The target is a DUF3662 domain-containing protein from Acanthopleuribacteraceae.

Target sequence: MFARFSKKPITIKELSEQVVRQVKRNAQTLMHRQVYYRYIEVFLSEADFEYWLPFRDQLIEQLKQELSRQIMNKDEPYQPVLDIFRAENNKTHISGGF

Starting antibody Fv, with VH and VL each numbered sequentially: VH: QVQLQQSGSEMARPGASVKLPCKASGDTTTYIAIHWVKQRHGHGPEWIGNINAKYGFTNYAEKFKNKVTLTVDRSSRTVYMHLSRLTSEDSAVYYCTRGRSGIGLDYWGQGTSLTVSS VL: DILMTQTPLSLPVSLGDQASISCRSSQNLLNADKFNMLEWYLQRPGQSPKLLIYKASKRASGVPDRFSGSGSGTDFTLKISRVEAEDLGIYYCFQDHFQIYTFGGGTKLEIK

Computed backbone of the complex, before any changes:
Amino acid sequence: MFARFSKKPITIKELSEQVVRQVKRNAQTLMHRQVYYRYIEVFLSEADFEYWLPFRDQLIEQLKQELSRQIMNKDEPYQPVLDIFRAENNKTHISGGF
Amino acid sequence: QVQLQQSGSEMARPGASVKLPCKASGDTTTYIAIHWVKQRHGHGPEWIGNINAKYGFTNYAEKFKNKVTLTVDRSSRTVYMHLSRLTSEDSAVYYCTRGRSGIGLDYWGQGTSLTVSS
Amino acid sequence: DILMTQTPLSLPVSLGDQASISCRSSQNLLNADKFNMLEWYLQRPGQSPKLLIYKASKRASGVPDRFSGSGSGTDFTLKISRVEAEDLGIYYCFQDHFQIYTFGGGTKLEIK
Repeated sequence: MFARFSKKPITIKELSEQVVRQVKRNAQTLMHRQVYYRYIEVFLSEADFEYWLPFRDQLIEQLKQELSRQIMNKDEPYQPVLDIFRAENNKTHISGGF
Repeated sequence: QVQLQQSGSEMARPGASVKLPCKASGDTTTYIAIHWVKQRHGHGPEWIGNINAKYGFTNYAEKFKNKVTLTVDRSSRTVYMHLSRLTSEDSAVYYCTRGRSGIGLDYWGQGTSLTVSS
Repeated sequence: DILMTQTPLSLPVSLGDQASISCRSSQNLLNADKFNMLEWYLQRPGQSPKLLIYKASKRASGVPDRFSGSGSGTDFTLKISRVEAEDLGIYYCFQDHFQIYTFGGGTKLEIK
């Protein structure tokens, strides 16, 4: 039994904040409107990826719901494609594209 | 390493349409964006647009958005550039090239020479 | 669209000379991570363009260290410390900061 835990897995709240921040940081103004990532790739550390693997679909859905709540598009709700991968450098990070 | 295979040359009549293939081979375990570049003889390259091979999203330069459509067939690992309503201005070499975020266009096909003549 | 302006249009050199090629963007190419999303390509006769420099200053794999890129924001420079015969051709800058990408007009490096 563990007397002391290793590092806790990243929470949905922590990951959501990182995802939203990255999307907003990379937003661009094109022809006088804001353009956001159309797809998002979430790279998790090995430990976080293994922890969230059985809950992958729920994690994706929660992240997309939080993005829709915090990113206001002019004409419609923001609904990007979002997927989760292992980070090759074992560091959680977010990427995306237009 | 990824290799991009294109047809060598294509001939077409004005008003017709063509479909130019770009087939990826080699190590394609990661999803890649495929870009298309037009180069007329004696001119510099023009970026046409790109398609994300995994998600299918496309971007087009304004000049080409009513001329070009990009599609992907994931089963054959082939991207197609569809050119419509051809004119002599469409005669050019068309390159496909791989783009990776933050690195640029690091692998290029050898190009397809399209000739549009009556 | 983002305009990319190169100077000079033609650069005659002798082998062994230094060469310097300029590229100006109509908009700032610095991204959120503080990288300048500017690339340099060399096109030799009869060949496709080849990537030399990305992120304004990083050499692509296999590119000799005589090539260096510099600049920030809207003004960028490619330098070749000692021109060799294999360096002759047309150099293009290219921006990939915005969703719609743009080549410069080119600079032809040729023998005097």

All structures and outcomes here come from computational prediction, and none from measurement.

In trial 1, the binder carrying VH F57S is predicted to fall far short of the starting design, which serves as the first reference. VH F57 sits in CDR-H2, where its ring rests against target R38, Y39 and V81. With serine there, the antibody cannot be placed reliably on the target. A small polar side chain probably cannot cover the surface that the ring buries, and the swap is dropped.

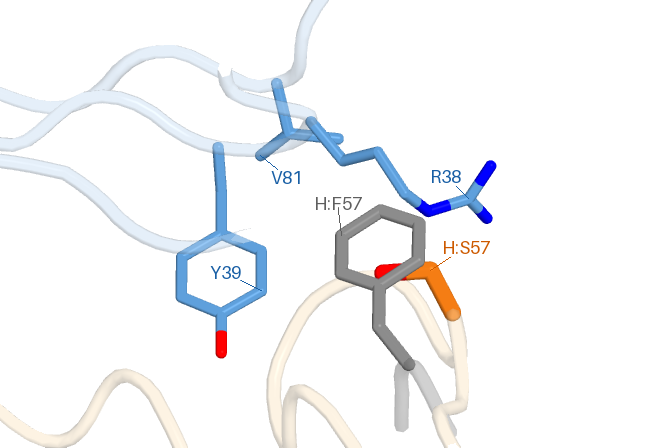
VH F57S beside target R38, Y39 and V81, with the old side chain in gray, the new one in orange and target residues in blue. Each close-up shows one of several predicted models, with close polar atoms joined by dashes; only those that persist from model to model count as bonds in the text.

Trial 2 pairs VH N52V with VH F57Y, and predicted engagement with the target fades. Both positions lie in CDR-H2. Valine still touches target Y39 but lacks the hydrogen bond that asparagine makes to it. Tyrosine keeps the ring against target R38 and Y39 but loses V81, while VH Y31 gains contact with target E41. The added hydroxyl may suit this patch poorly, although the trial cannot separate the swaps. Neither is kept.

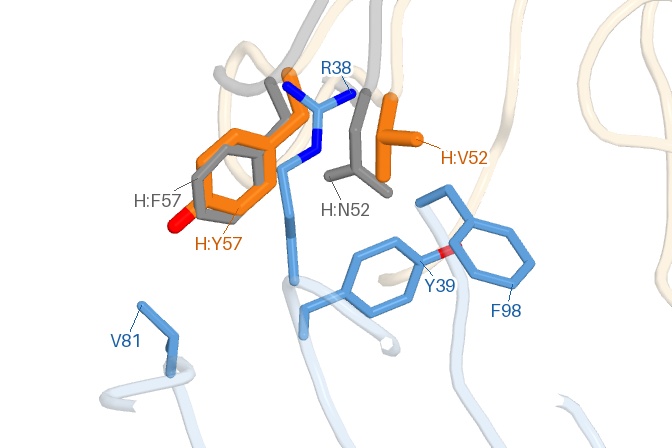
VH N52V and F57Y with target R38, Y39, V81 and F98.

With VL F98Y installed in trial 3, the antibody is expected to be an equivalent binder. This CDR-L3 residue only grazes target Q28, whether it is phenylalanine or tyrosine. The hydroxyl appears to find no useful partner, and the reference stands.

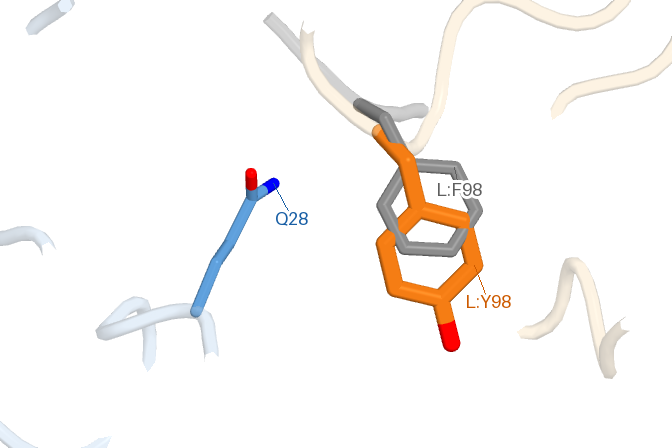
VL F98Y next to target Q28.

In trial 4, there is reason to expect that VH Y55H with VL A32D makes binding much weaker. In the reference, VH Y55 of CDR-H2 lies against target Y39, E41 and V81 and hydrogen-bonds to E41. VL A32 of CDR-L1 touches target R25 and bonds to it through the backbone. The variant has no dependable binding geometry. Histidine may be too short to replace tyrosine, but the aspartate could also contribute, and both are discarded.

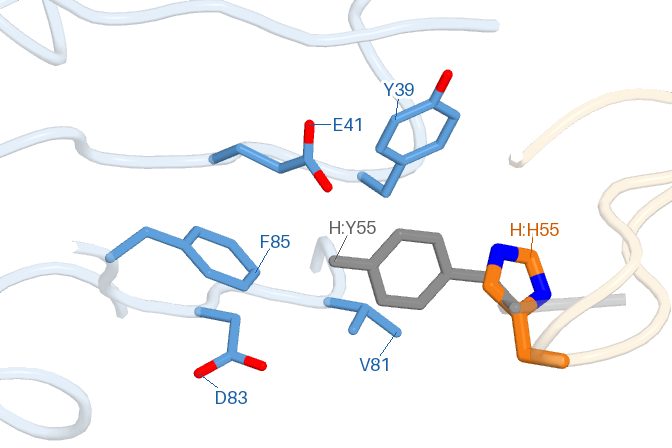
VH Y55H laid onto the reference pose, with target Y39, E41, V81, D83 and F85.

The trial 5 binder carries VH Y55K, VH T58S and VL D33L, and it is computed to underperform the reference by a wide margin. These swaps remove the tyrosine ring, trim a threonine whose backbone bonds to target R38, and take away the CDR-L1 carboxylate that forms a salt bridge with target R25. Lysine could in principle pair with target E41, but no convincing complex emerges. The loss cannot be assigned to any one swap, and none is retained.

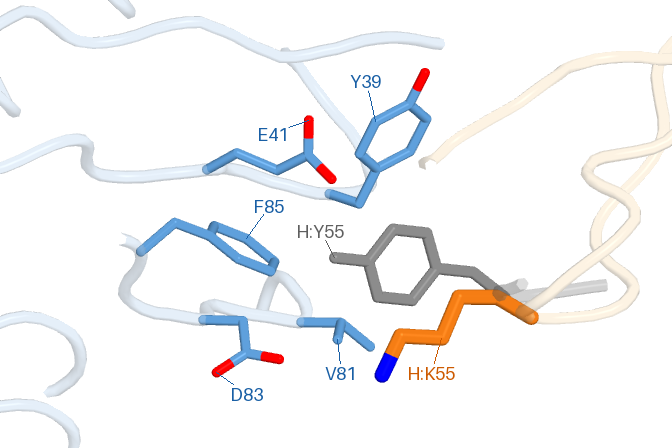
VH Y55K superimposed on the reference pose, near target Y39, E41, V81 and D83.

Trial 6 combines VH Y55F, VH F57P and VL F98I, and modelled engagement fades sharply. Phenylalanine lacks the hydroxyl needed to bond to target E41. Proline removes the aromatic ring from target R38, Y39 and V81 and restricts the loop's backbone, while isoleucine replaces a residue at the fringe near target Q28. The CDR-H2 swaps seem the likelier cause, but the variant's placement is too uncertain to tell. The reference is unchanged.

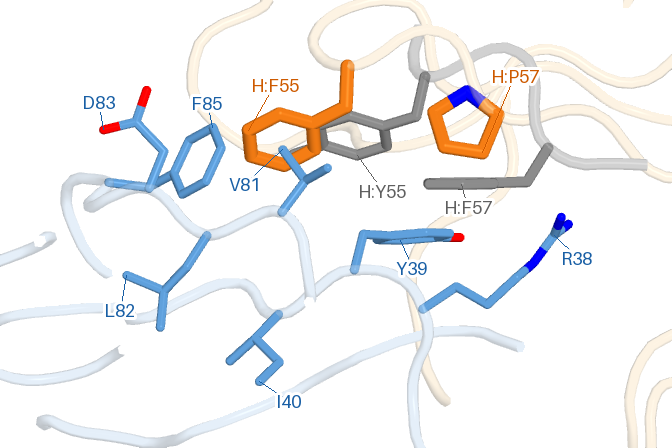
VH Y55F and F57P among target residues including R38, Y39, V81 and D83.

With VL Q99I in place, trial 7 yields a binder predicted to be superior. The original CDR-L3 glutamine rests against target F98. Isoleucine keeps that contact, extends to target Q28 and V35, and gains a backbone hydrogen bond to Q28. A branched hydrocarbon plausibly fits the nonpolar surface of valine and phenylalanine better than an amide does. This variant becomes the reference.

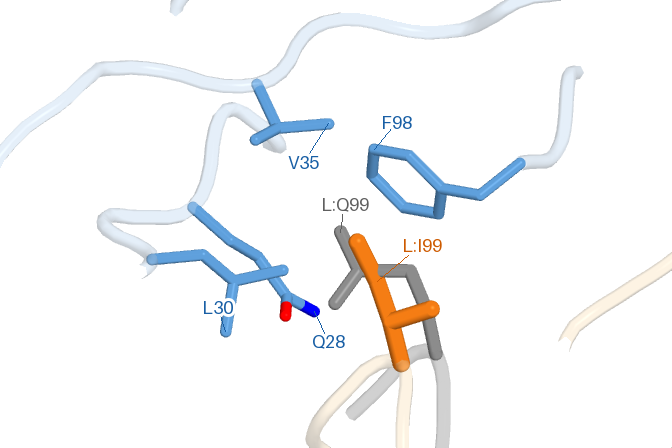
VL Q99I with target Q28, L30, V35 and F98.

In trial 8, VH Y55F, F57L and T58Y together are expected to make binding much weaker. Within one short stretch of CDR-H2, they delete the hydroxyl that bonds to target E41, exchange the flat ring on target R38, Y39 and V81 for a branched chain, and add bulk where the backbone meets R38. No trustworthy arrangement of the complex results. Hydrophobic character alone seems insufficient for this loop, and the swaps are set aside.

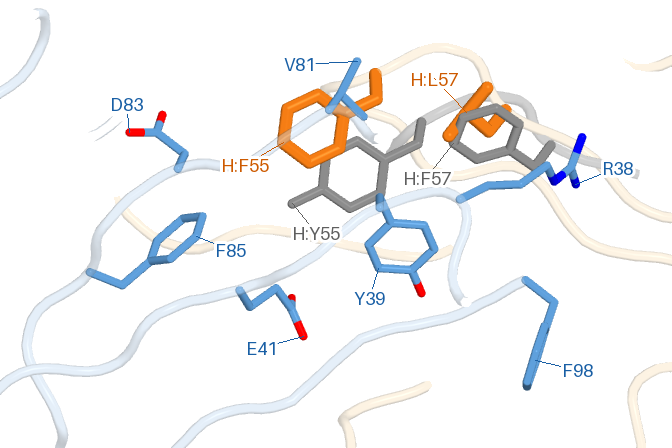
VH Y55F and F57L facing target residues including R38, Y39, E41 and V81.

Carrying VL F98H and VL I99L, the trial 9 binder is predicted to underperform the reference. Histidine makes a hydrogen bond to the backbone of target T29, where phenylalanine only brushes Q28. Leucine preserves the packing and backbone bond at target Q28 but loses V35 and F98. Since leucine and isoleucine differ only in branching, shape may matter at VL position 99, though the histidine's effect is not isolated. The reference keeps VL F98 and I99.

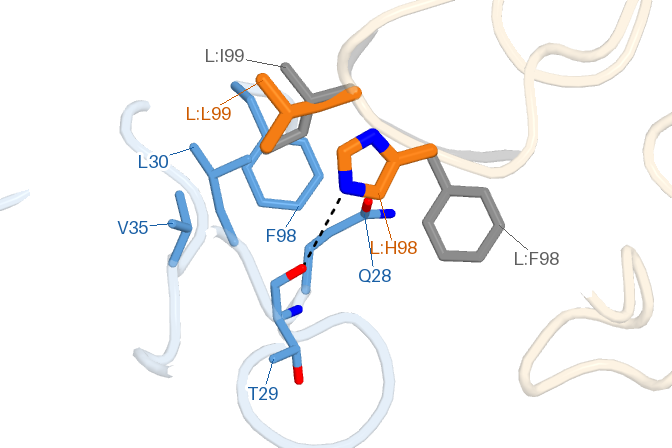
VL F98H and I99L with target Q28, T29, L30, V35 and F98.

Trial 10 makes the single swap VH Y55P, and computed engagement drops steeply. Proline still touches target Y39, but the packing against E41 and V81 disappears, as does the hydrogen bond to E41. Neighboring VH K54, which pairs with target E41 in the current reference, moves its salt bridge to D83. The result suggests that the tyrosine's reach is important, although proline may also distort the loop. Tyrosine stays.

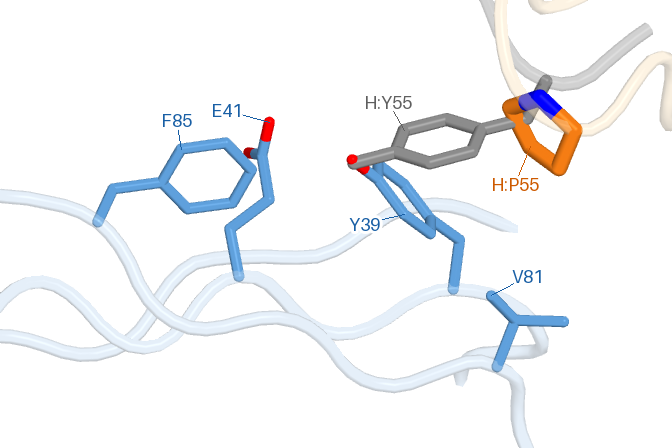
VH Y55P beside target Y39, E41, V81 and F85.

With VH K54R installed in trial 11, the binder is predicted to be about as good as the reference. The CDR-H2 lysine's salt bridge to target E41 gives way to arginine lying against target F85, as its flat guanidinium group allows. VH Y55 also gains packing and a hydrogen bond with target D83. The gains and the loss apparently balance, so the swap is not adopted.

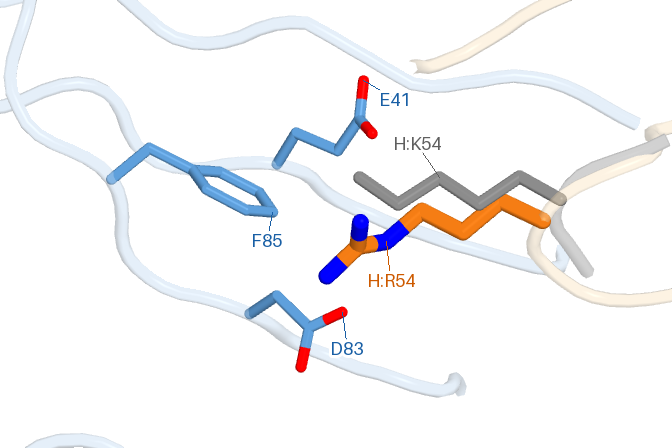
VH K54R with target E41, D83 and F85.

For trial 12, the expectation is that VH Y55L with VL I99L makes binding far weaker. Leucine offers neither the aromatic face that VH Y55 presents to target Y39 and V81 nor its hydroxyl for E41. The VL swap accompanies lost contact with target V35 and F98 in trial 9. Both sites may therefore suffer, but the model is too uncertain to show new contacts. Neither swap goes forward.

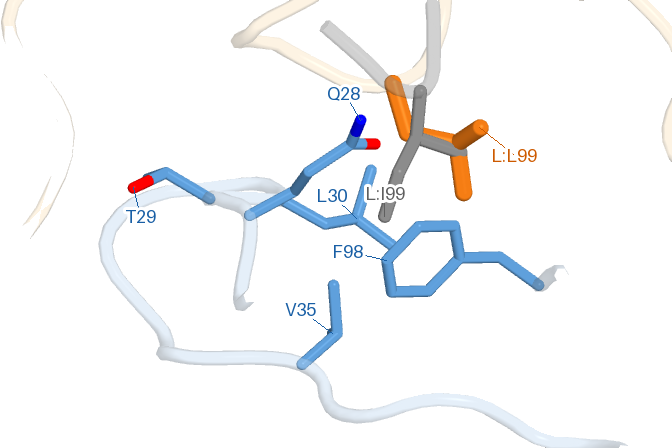
VL I99L near target Q28, T29, L30, V35 and F98.

In trial 13, the binder bearing VH Y31R, VH K54R and VL H97Q is predicted to outperform the reference. In CDR-H1, VH Y31 has no steady contact, whereas arginine just reaches target E41, F43 and F85. VH R54 trades the lysine's salt bridge with target E41 for one with D83 and leans on F85. In CDR-L3, VL Q97 keeps the histidine's backbone bond to target Q28. Nearby, VH N52 gains packing on target Y39, and VH Y55 gains a hydrogen bond to D83.

Added positive charge plausibly suits this acidic patch. VH K54R alone is neutral in trial 11, so the gain seems to need at least one of the other swaps. All three enter the new reference.

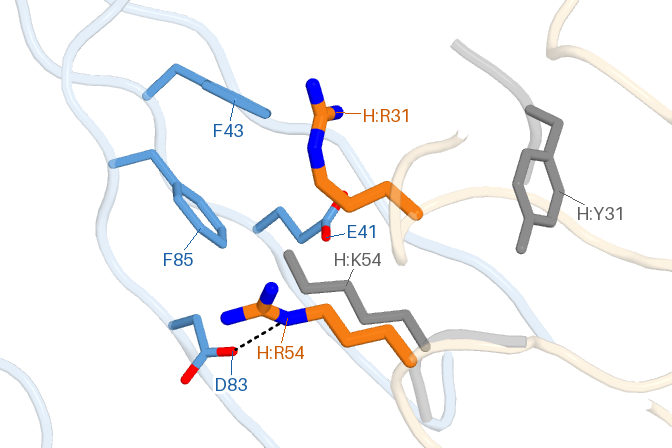
VH Y31R and K54R with target E41, F43, D83 and F85.

Trial 14 introduces VH R31I, Y55S and T58S, and predicted engagement falls greatly. Isoleucine loses the arginine's light contacts. VH S55 touches only target V81, giving up Y39 and the bonds to E41 and D83, while VH S58 retains the backbone bond to target R38. The antibody shifts, so that VH I32, R100 and S101 meet target E41, E88 and S95, respectively. Meanwhile target Y39 loses its bond to VH N52 and its packing with VH F57, and target Q28 loses its bond to VL I99. Removal of the tyrosine is the likeliest cause, given trial 10, and the reference stands.

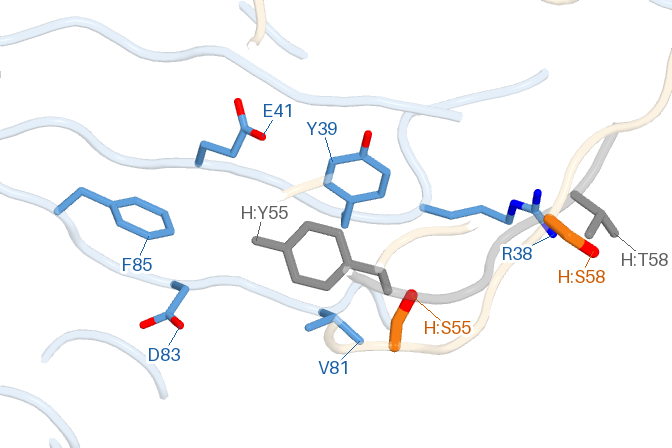
VH Y55S and T58S with target R38, Y39, E41, V81, D83 and F85.

With VH R31S and VL A32V, trial 15 gives a binder modelled as roughly equivalent. Serine only grazes target E41, and VH R54 loses its salt bridge to target D83. Valine reproduces the alanine's packing and backbone bond at target R25. Both positions appear tolerant, unless opposing effects cancel, and the contacts do not explain why losing the salt bridge costs so little. Neither swap is kept.

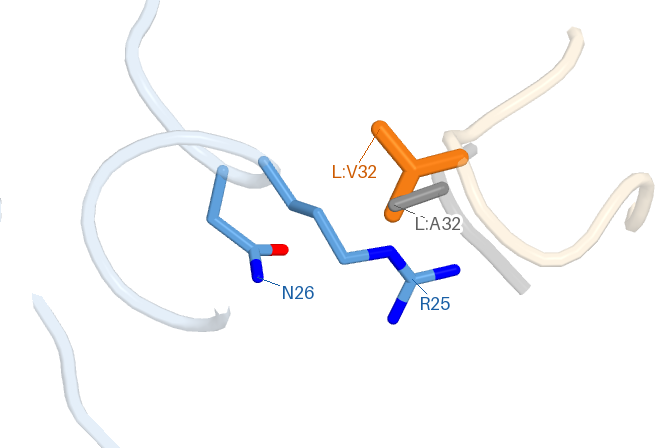
VL A32V beside target R25 and N26.

In trial 16, VH S101R is expected to make binding neither stronger nor weaker. The CDR-H3 serine has no lasting contact with the target, while the longer arginine hydrogen-bonds to the backbone of target G96. That bond may only repay the cost of ordering and desolvating a flexible, charged side chain. Serine remains in the reference.

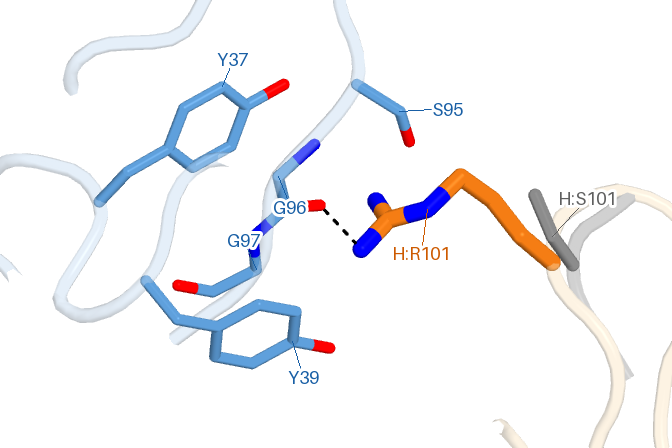
VH S101R with target Y37, Y39, S95, G96 and G97.

The trial 17 binder carries VH N52V and VH D106A, and it is predicted to outperform the reference. As in trial 2, valine stays against target Y39 without the asparagine's hydrogen bond. VH position 106, in CDR-H3, makes no steady target contact as either aspartate or alanine, so the contacts do not explain the gain. Valine may suit the aromatic surface, or removing a negative charge may help indirectly. Both swaps are kept, and the result hints that VH F57Y is the liability in trial 2, although the backgrounds differ.

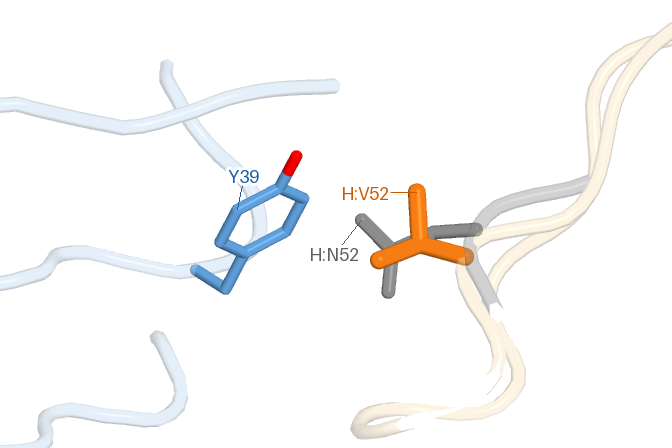
VH N52V against target Y39.

This last variant is the best design overall. It carries VH Y31R, N52V, K54R and D106A with VL H97Q and Q99I, has a confidently modelled interface, and is predicted to bind far better than the starting antibody.

Final sequence: VH: QVQLQQSGSEMARPGASVKLPCKASGDTTTRIAIHWVKQRHGHGPEWIGNIVARYGFTNYAEKFKNKVTLTVDRSSRTVYMHLSRLTSEDSAVYYCTRGRSGIGLAYWGQGTSLTVSS VL: DILMTQTPLSLPVSLGDQASISCRSSQNLLNADKFNMLEWYLQRPGQSPKLLIYKASKRASGVPDRFSGSGSGTDFTLKISRVEAEDLGIYYCFQDQFIIYTFGGGTKLEIK

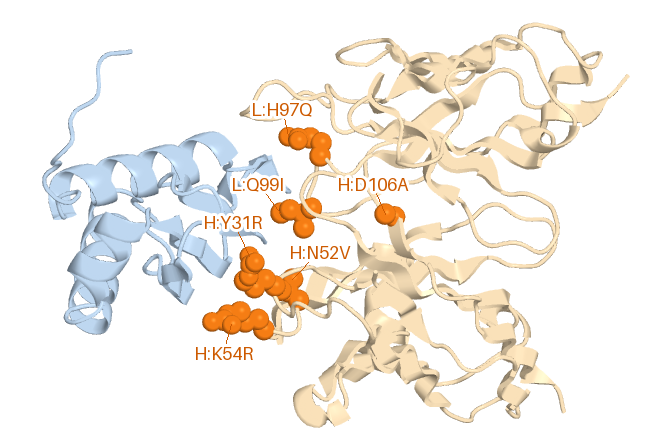
The final complex, with the target in pale blue, the binder in pale orange and side chains that differ from the start as orange spheres.

Against this target, the predictions favor an aromatic core in CDR-H2. VH position 55 calls for tyrosine, which covers target Y39, E41 and V81 and hydrogen-bonds to E41 and D83. VH position 57 calls for phenylalanine against target R38, Y39 and V81. Around them, the VH T58 backbone and VH N59 bond to target R38, and valine suffices at VH position 52. Arginines at VH positions 31 and 54 complement the acidic and aromatic patch, pairing in the final model with target E41 and D83, though neither is shown to help alone.

On VL, the predictions favor isoleucine at position 99, where it spans target Q28, V35 and F98. A backbone bond from VL position 97 to target Q28 supports it, while a small residue at VL position 32 and aspartate at 33 hold target R25. The changes to avoid are replacing either CDR-H2 aromatic residue and, more tentatively, putting leucine at VL position 99. An added polar group at the margin, as in VL F98Y or VH S101R, brings no predicted benefit.